# Nanobody variants against a bacterial phage-related protein

Target, a phage-related protein from bacteria: MFIELPRPLYWEGSSKKDFQAFPLAVQKHLGMCLFIVQSGRRPAASKPWHGLGSGVFELVDDHRGNTFRAVYLVRIGNGVHVLHAFQKKSKSGISTPRPDIALITRRLKQVQARYGPHKRQS

Starting nanobody (VHH): EVQLVESGGGLVQPGGSLRLSCAASGFTFEFYYMSWVRQAPGKGLEWIGRIFGNVLHNYNPSLKSLVTISRDNSKNTLYLQMNSLRAEDTATYYCARHKFLGNEEDYWGQGTTVTVSS

The site combined the target's N-terminal loop (Phe2 to Pro8), strand residues Leu9 and Trp11, and a helical surface running from Lys16 to Gln38. Numbering is sequential along each chain and follows no antibody scheme. Every structure and binding effect described here was computed rather than measured.

Each variant was built on and compared with the current lead, initially the starting nanobody. All mutations were in the binder.

## Arg50→Glu and Asn58→Tyr

Combining Arg50→Glu with Asn58→Tyr was predicted to weaken binding greatly. Both original CDR2 residues lay against target Pro6 and Phe35, and the variant could not be placed reliably. A carboxylate may suit that nonpolar patch poorly, but neither mutation was tested alone.

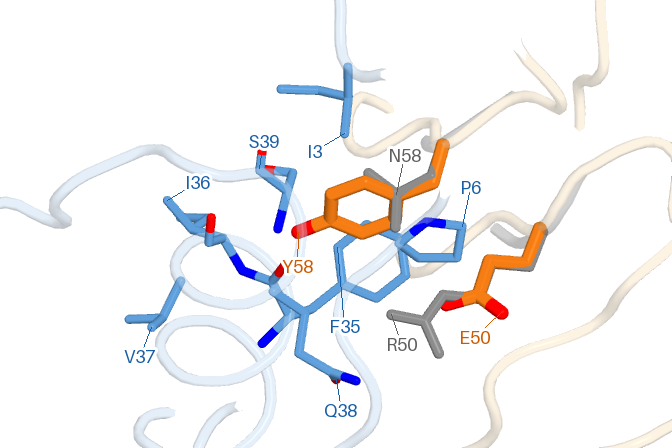
Arg50→Glu and Asn58→Tyr overlaid on the earlier pose, with old side chains gray, new ones orange and target residues, including Pro6 and Phe35, blue. In every panel, a dashed line is a polar contact in that particular model; the discussion ignores those that don't recur across predictions.

## Leu101→Tyr

With Leu101→Tyr, predicted binding was sharply reduced. This CDR3 leucine had nestled against target Trp11, Phe19 and Gly31, its backbone hydrogen-bonded to Trp11. No dependable pose emerged for tyrosine, whose longer, polar-tipped side chain may not fit there.

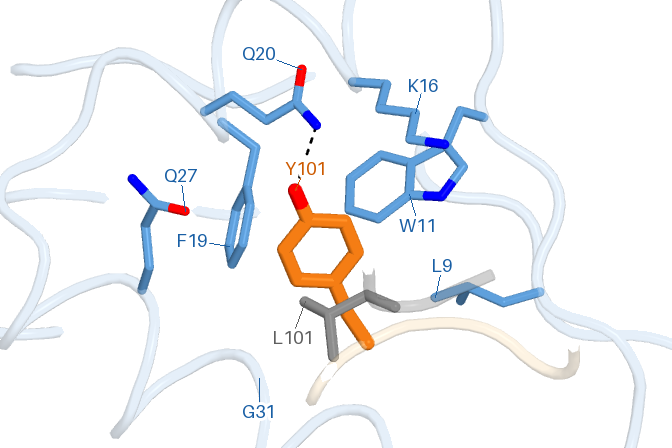
Leu101→Tyr beside target Trp11, Phe19 and Gly31.

## Phe31→Tyr

The Phe31→Tyr variant ranked worse. In CDR1, the phenylalanine had rested on target Leu24 and Lys28. The new binding geometry was uncertain, although a hydroxyl could be costly to bury against these side chains' hydrocarbon portions.

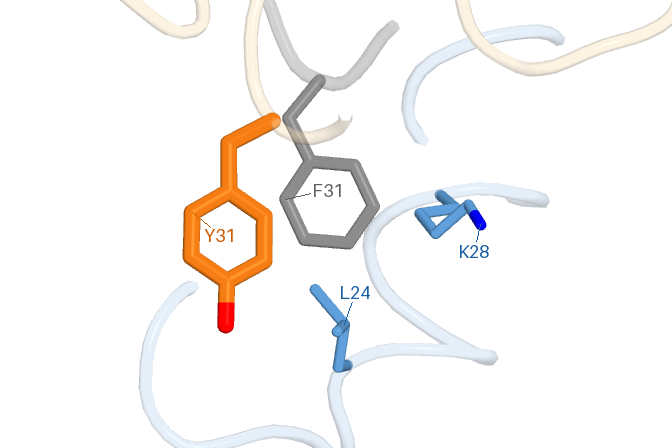
Phe31→Tyr beside target Leu24 and Lys28.

## Tyr33→Met

Tyr33→Met was predicted to weaken binding. The CDR1 tyrosine had contacted target Phe35 and Gln38, forming a hydrogen bond with the latter. Methionine lacks both ring and hydroxyl, a plausible cause, though the modelled complex was too uncertain to confirm it.

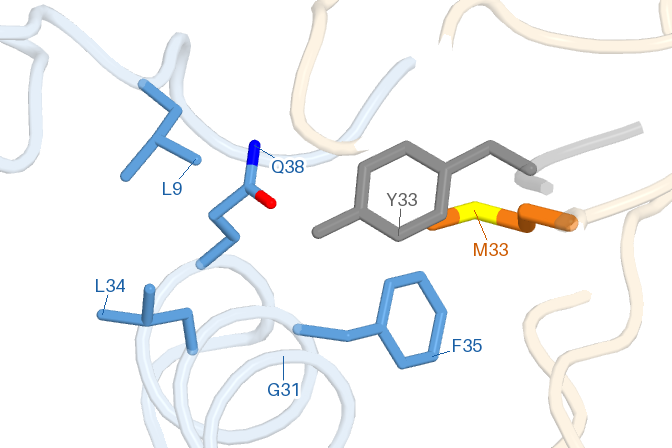
Tyr33→Met near target Gly31, Phe35 and Gln38.

## Phe100→Leu and Asn103→Ile

Together, Phe100→Leu and Asn103→Ile ranked far worse. In CDR3, Phe100 had covered target Phe19 and Gln20, while Asn103 met target Pro8 and Leu9 and hydrogen-bonded to the Leu9 backbone. The variant had no reliable placement; losing either the aromatic surface or the amide could have mattered.

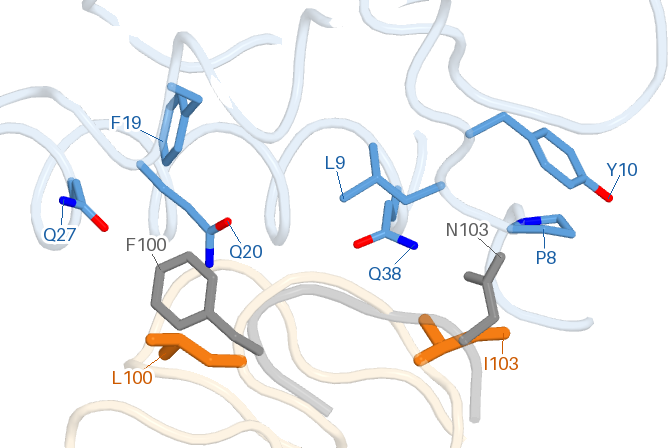
Phe100→Leu and Asn103→Ile overlaid on the earlier pose, near target Pro8, Leu9, Phe19 and Gln20.

## Tyr33→Trp and Tyr59→Met

For Tyr33→Trp with Tyr59→Met, predicted binding was greatly reduced. Binder Tyr59 had made no persistent contact, whereas Tyr33 engaged target Phe35 and Gln38. Tryptophan might crowd that spot, but the pose was unresolved and an indirect effect from position 59 remained possible.

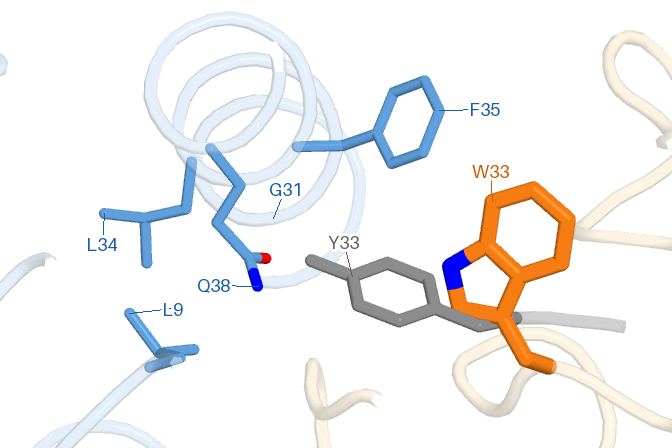
Tyr33→Trp near target Leu34, Phe35 and Gln38.

## Tyr33→Phe and Leu101→Phe

Pairing Tyr33→Phe with Leu101→Phe was predicted to weaken binding severely. The first removed the hydroxyl available to target Gln38, and the second enlarged the side chain facing target Trp11 and Phe19. Either could have been responsible, and the new contacts could not be assigned.

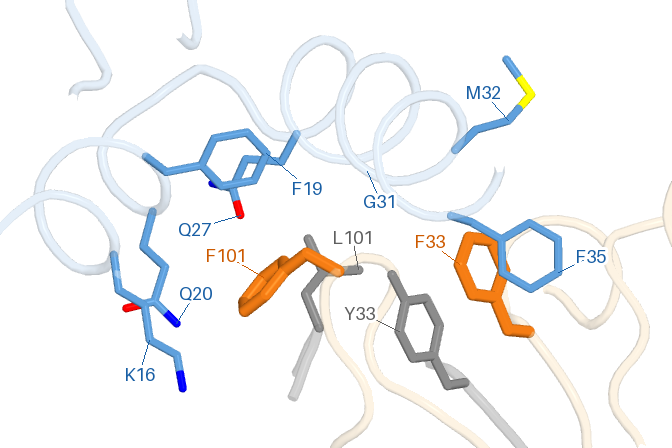
Tyr33→Phe and Leu101→Phe with target Phe19, Gly31 and Phe35.

## His57→Phe and Phe100→Ile

The variant carrying His57→Phe and Phe100→Ile ranked far worse. Binder His57 had only grazed target Phe35, while Phe100 lay on target Phe19 and Gln20. Branched isoleucine may be a poor substitute for a flat ring, but the paired mutation and an uncertain pose left this open.

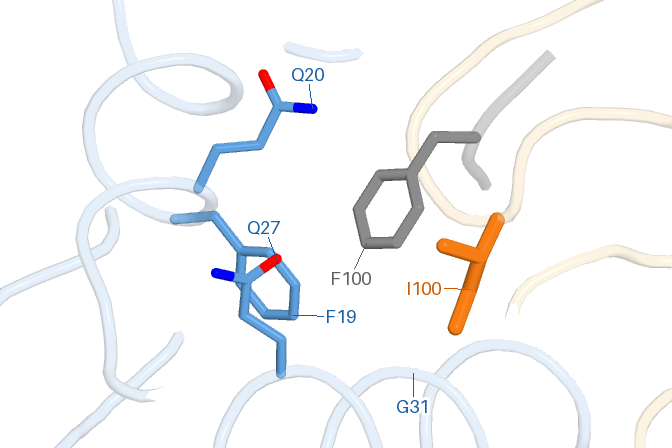
Phe100→Ile overlaid on the earlier pose, near target Phe19 and Gln20.

## Phe100→Asn

Phe100→Asn alone greatly reduced predicted binding. No trustworthy complex was obtained. A small polar amide probably could not replace the ring's hydrophobic contact with target Phe19.

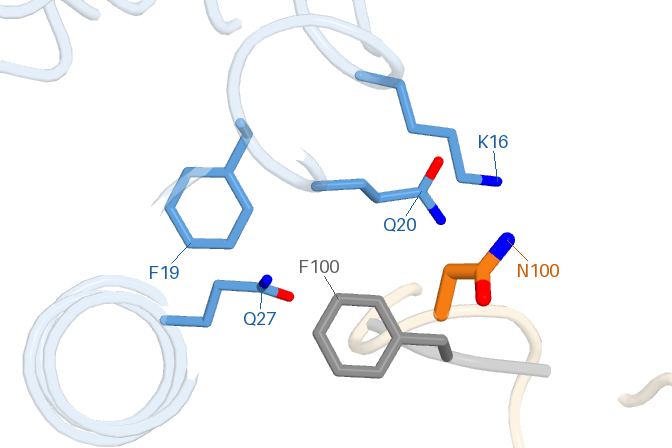
Phe100→Asn near target Lys16, Phe19 and Gln20.

## Phe31→Leu and His57→Thr

Combining Phe31→Leu with His57→Thr was predicted to strengthen binding greatly, and this variant became the current lead. Leu31 kept the contacts with target Leu24 and Lys28 and also reached Gln27. Thr57, like the histidine, only brushed target Phe35.

Elsewhere, binder Tyr33 gained a hydrogen bond to the target Gly31 backbone, and binder Phe100 reached target Trp11. Binder Asn103 switched its hydrogen bond from the backbone of target Leu9 to that of Pro6. Binder Leu101 lost its backbone bond to Trp11, and binder Asn58 left Pro6. Leucine may fit the helical surface better than an aromatic ring, letting the loops resettle, but the gain could be credited only to the pair.

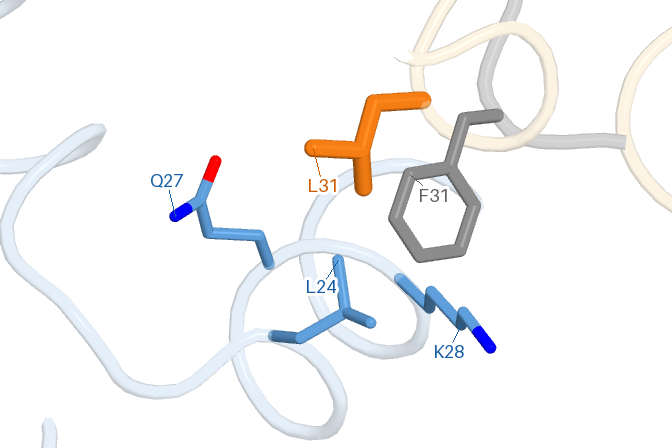
Phe31→Leu beside target Leu24, Gln27 and Lys28.

## Val55→Gly

Val55→Gly ranked far worse than the current lead. Neither residue at this CDR2 position touched the target consistently, yet binder Tyr33 lost its bond to target Gly31 and binder Asn103 left target Pro8. Glycine may have loosened a loop that positions other residues.

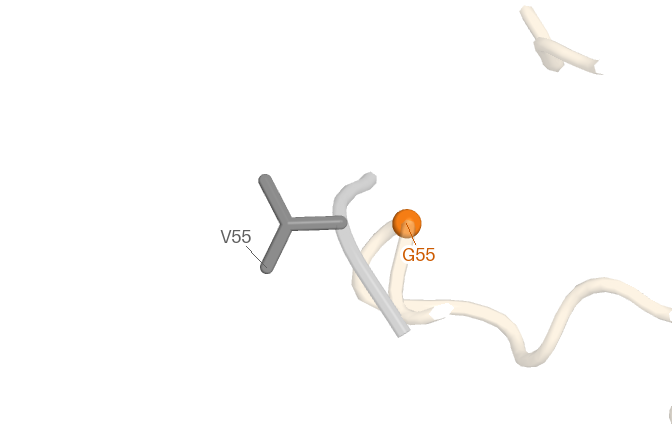
Val55→Gly with the old binder overlaid on the new pose and no target residue near enough to draw.

## Phe100→Trp

With Phe100→Trp, predicted binding was much reduced. In the current lead, the phenylalanine sat among target Trp11, Lys16, Phe19 and Gln20; the variant had no well-defined pose. Since smaller replacements had also fared badly, the site appeared to select for phenylalanine's size and shape.

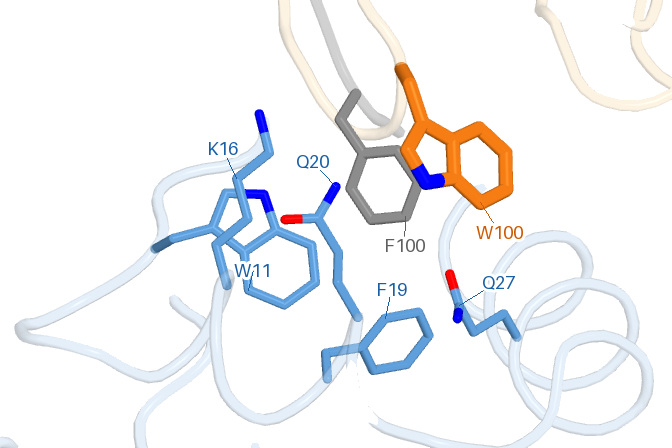
Phe100→Trp among target Trp11, Lys16, Phe19 and Gln20.

## Leu56→Phe

Leu56→Phe was predicted to weaken binding. The CDR2 leucine had spanned target Met32 and Phe35, whereas phenylalanine touched only Phe35. Binder Leu101 gained contact with target Leu9, but binder Tyr33 lost its bonds to the target backbone at Gly31 and Phe35, and binder Arg50 left Phe35. The bulkier ring may have displaced its neighbours.

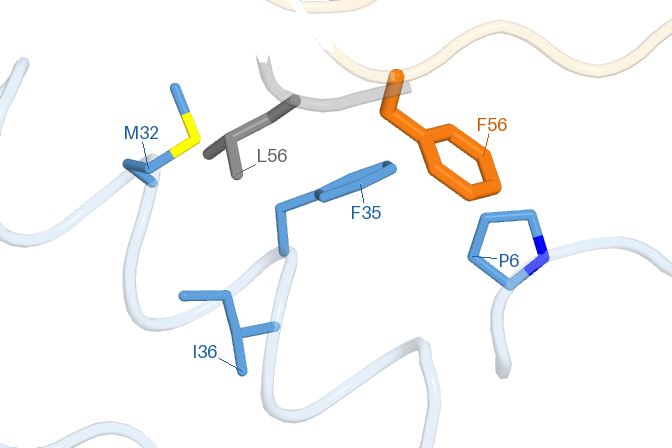
Leu56→Phe near target Met32, Phe35 and Ile36.

## Arg50→Phe and Thr57→Val

Arg50→Phe together with Thr57→Val ranked far worse. Position 50 kept target Pro6 but exchanged Phe35 for Leu5, and Val57 made no lasting contact. Binder Asn58 lost its contact with target Phe35 and its hydrogen bond to Ser39, while binder Tyr33 lost its bond to target Gly31. This suggested a loosened hold on the helix, to which either mutation could have contributed.

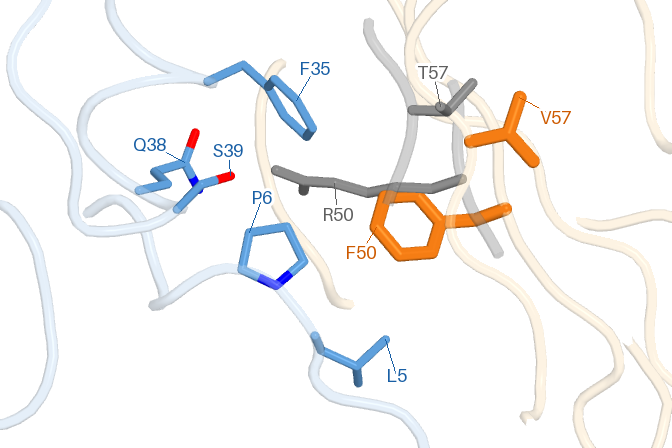
Arg50→Phe and Thr57→Val with target Leu5, Pro6, Phe35 and Ser39.

## Leu56→Phe and Tyr59→Leu

For Leu56→Phe with Tyr59→Leu, predicted binding was reduced. Phe56 retained target Met32 and Phe35 this time, while position 59 gave up a marginal contact with target Ile3. Hydrogen bonds from binder Tyr33 to target Gly31 and binder Asn58 to target Ser39 disappeared. Both Phe56 variants thus disturbed Tyr33, a likelier shared explanation than loss of Met32 contact.

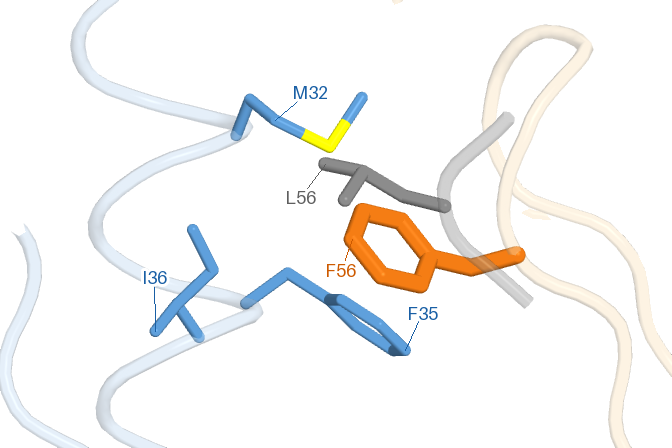
Leu56→Phe beside target Met32, Phe35 and Ile36.

## Asn54→Glu and Glu105→Leu

Asn54→Glu with Glu105→Leu improved predicted binding, and both were carried into the current lead. Neither position, in CDR2 and CDR3 respectively, made sustained target contact before or after. Binder Asn58 regained target Pro6 and binder Pro61 lost target Ile3, but these shifts did not explain the result.

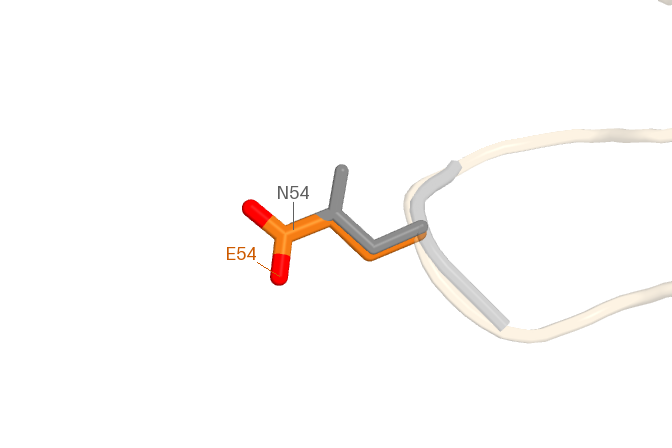
Asn54→Glu, with no target residue near enough to draw.

## Tyr33→Leu and Asn58→Tyr

The variant with Tyr33→Leu and Asn58→Tyr ranked far worse. Leu33 still touched target Phe35 but lacked tyrosine's hydrogen bonds to target Gln38 and the Gly31 and Phe35 backbone. Tyr58 left target Phe35 and Ser39, lying on Leu5 and Pro6 and bonding to the Glu4 and Leu5 backbone.

Binder Pro61 gained target Phe2, while binder Trp47 and Asn60 lost target Ile3 and binder Asn103 lost target Pro8. The new bonds to the loop apparently did not repay the losses, though the mutations' separate effects were unknown.

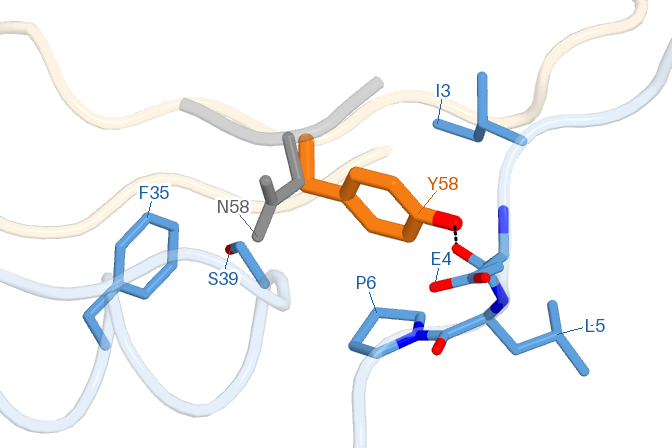
Asn58→Tyr with target Glu4, Leu5, Pro6 and Phe35.

## Arg50→Trp

Arg50→Trp was predicted to strengthen binding, making this variant the current lead. Tryptophan kept target Pro6 and Phe35, added Ile3 and hydrogen-bonded to the Glu4 backbone. Its indole ring apparently bridged loop and helix while supplying a hydrogen-bond donor, which glutamate and phenylalanine side chains lack.

Binder Glu30, Tyr33 and Leu101 gained contacts with target Leu24, Pro6 and Leu9, respectively. The improvement came despite Tyr33 losing its bonds to target Gln38 and the Phe35 backbone, and binder Asn58 leaving Pro6.

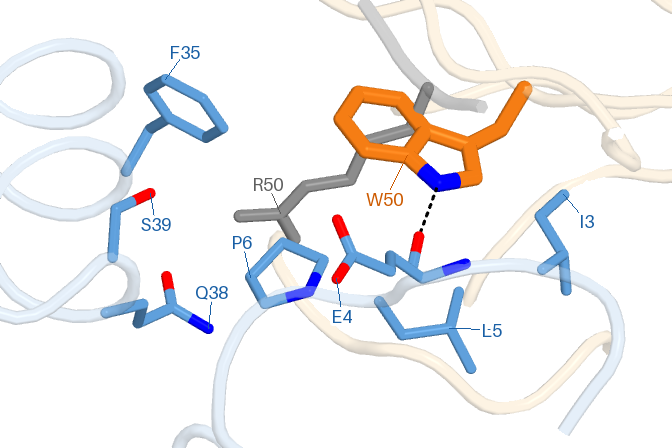
Arg50→Trp with target Ile3, Glu4, Pro6 and Phe35.

## Phe52→Tyr

Phe52→Tyr left predicted binding essentially unchanged, and the current lead was retained. Either ring lay across target Gly31, Met32 and Phe35. Tyrosine added hydrogen bonds to the Gly31 and Met32 backbone, but binder Tyr33 lost contact with Phe35. That loss, or the cost of stripping water from the hydroxyl, may have cancelled the benefit.

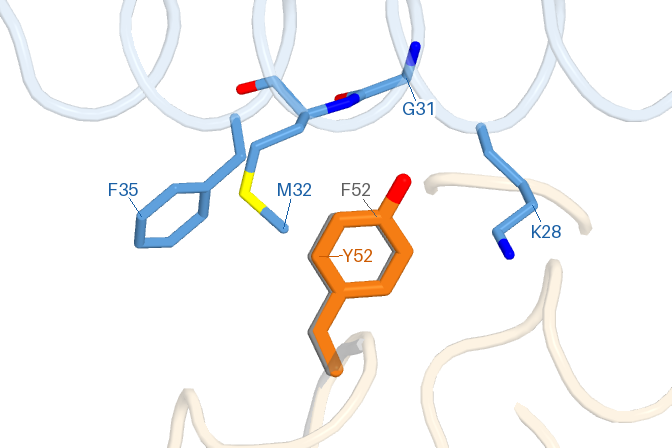
Phe52→Tyr beside target Gly31, Met32 and Phe35.

## The final design

The best design carried Phe31→Leu, Arg50→Trp, Asn54→Glu, His57→Thr and Glu105→Leu. It ranked far better than the starting nanobody, and its interface was predicted with confidence.

Final nanobody: EVQLVESGGGLVQPGGSLRLSCAASGFTFELYYMSWVRQAPGKGLEWIGWIFGEVLTNYNPSLKSLVTISRDNSKNTLYLQMNSLRAEDTATYYCARHKFLGNELDYWGQGTTVTVSS

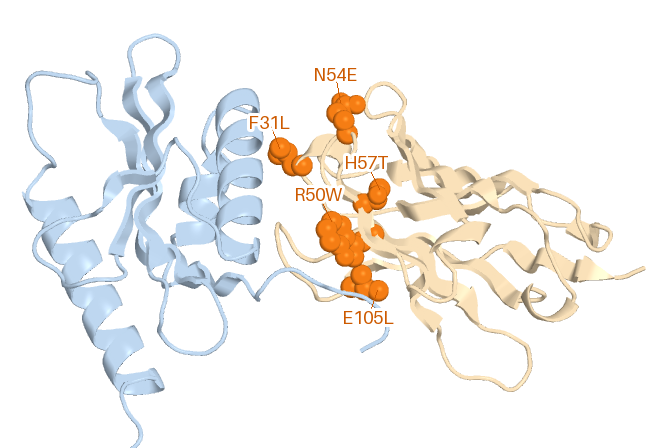
The final complex, with the target pale blue, the binder pale orange and side chains that differ from the start as orange spheres.

## What this target wants from a binder

The predictions favored a largely hydrophobic cluster around target Phe35, made of binder Tyr33, Trp50, Phe52 and Leu56. Tryptophan at position 50 also reached the target's N-terminal loop, alongside binder Trp47 and Asn103. Position 52 accepted phenylalanine or tyrosine, position 56 preferred leucine to phenylalanine, and every variant replacing Tyr33 ranked worse.

Against target Trp11 and Phe19, the predictions favored phenylalanine at binder position 100 and leucine at 101. Leucine at binder position 31 suited target Leu24, Gln27 and Lys28, although it was introduced only together with Thr57.

The computed rankings argued against resizing binder Phe100, placing aromatic rings at 56 or 101, and putting glycine at 55. Extra hydrogen bonds alone did not ensure better predicted binding; keeping well-fitted side chains on both target patches appeared to matter more.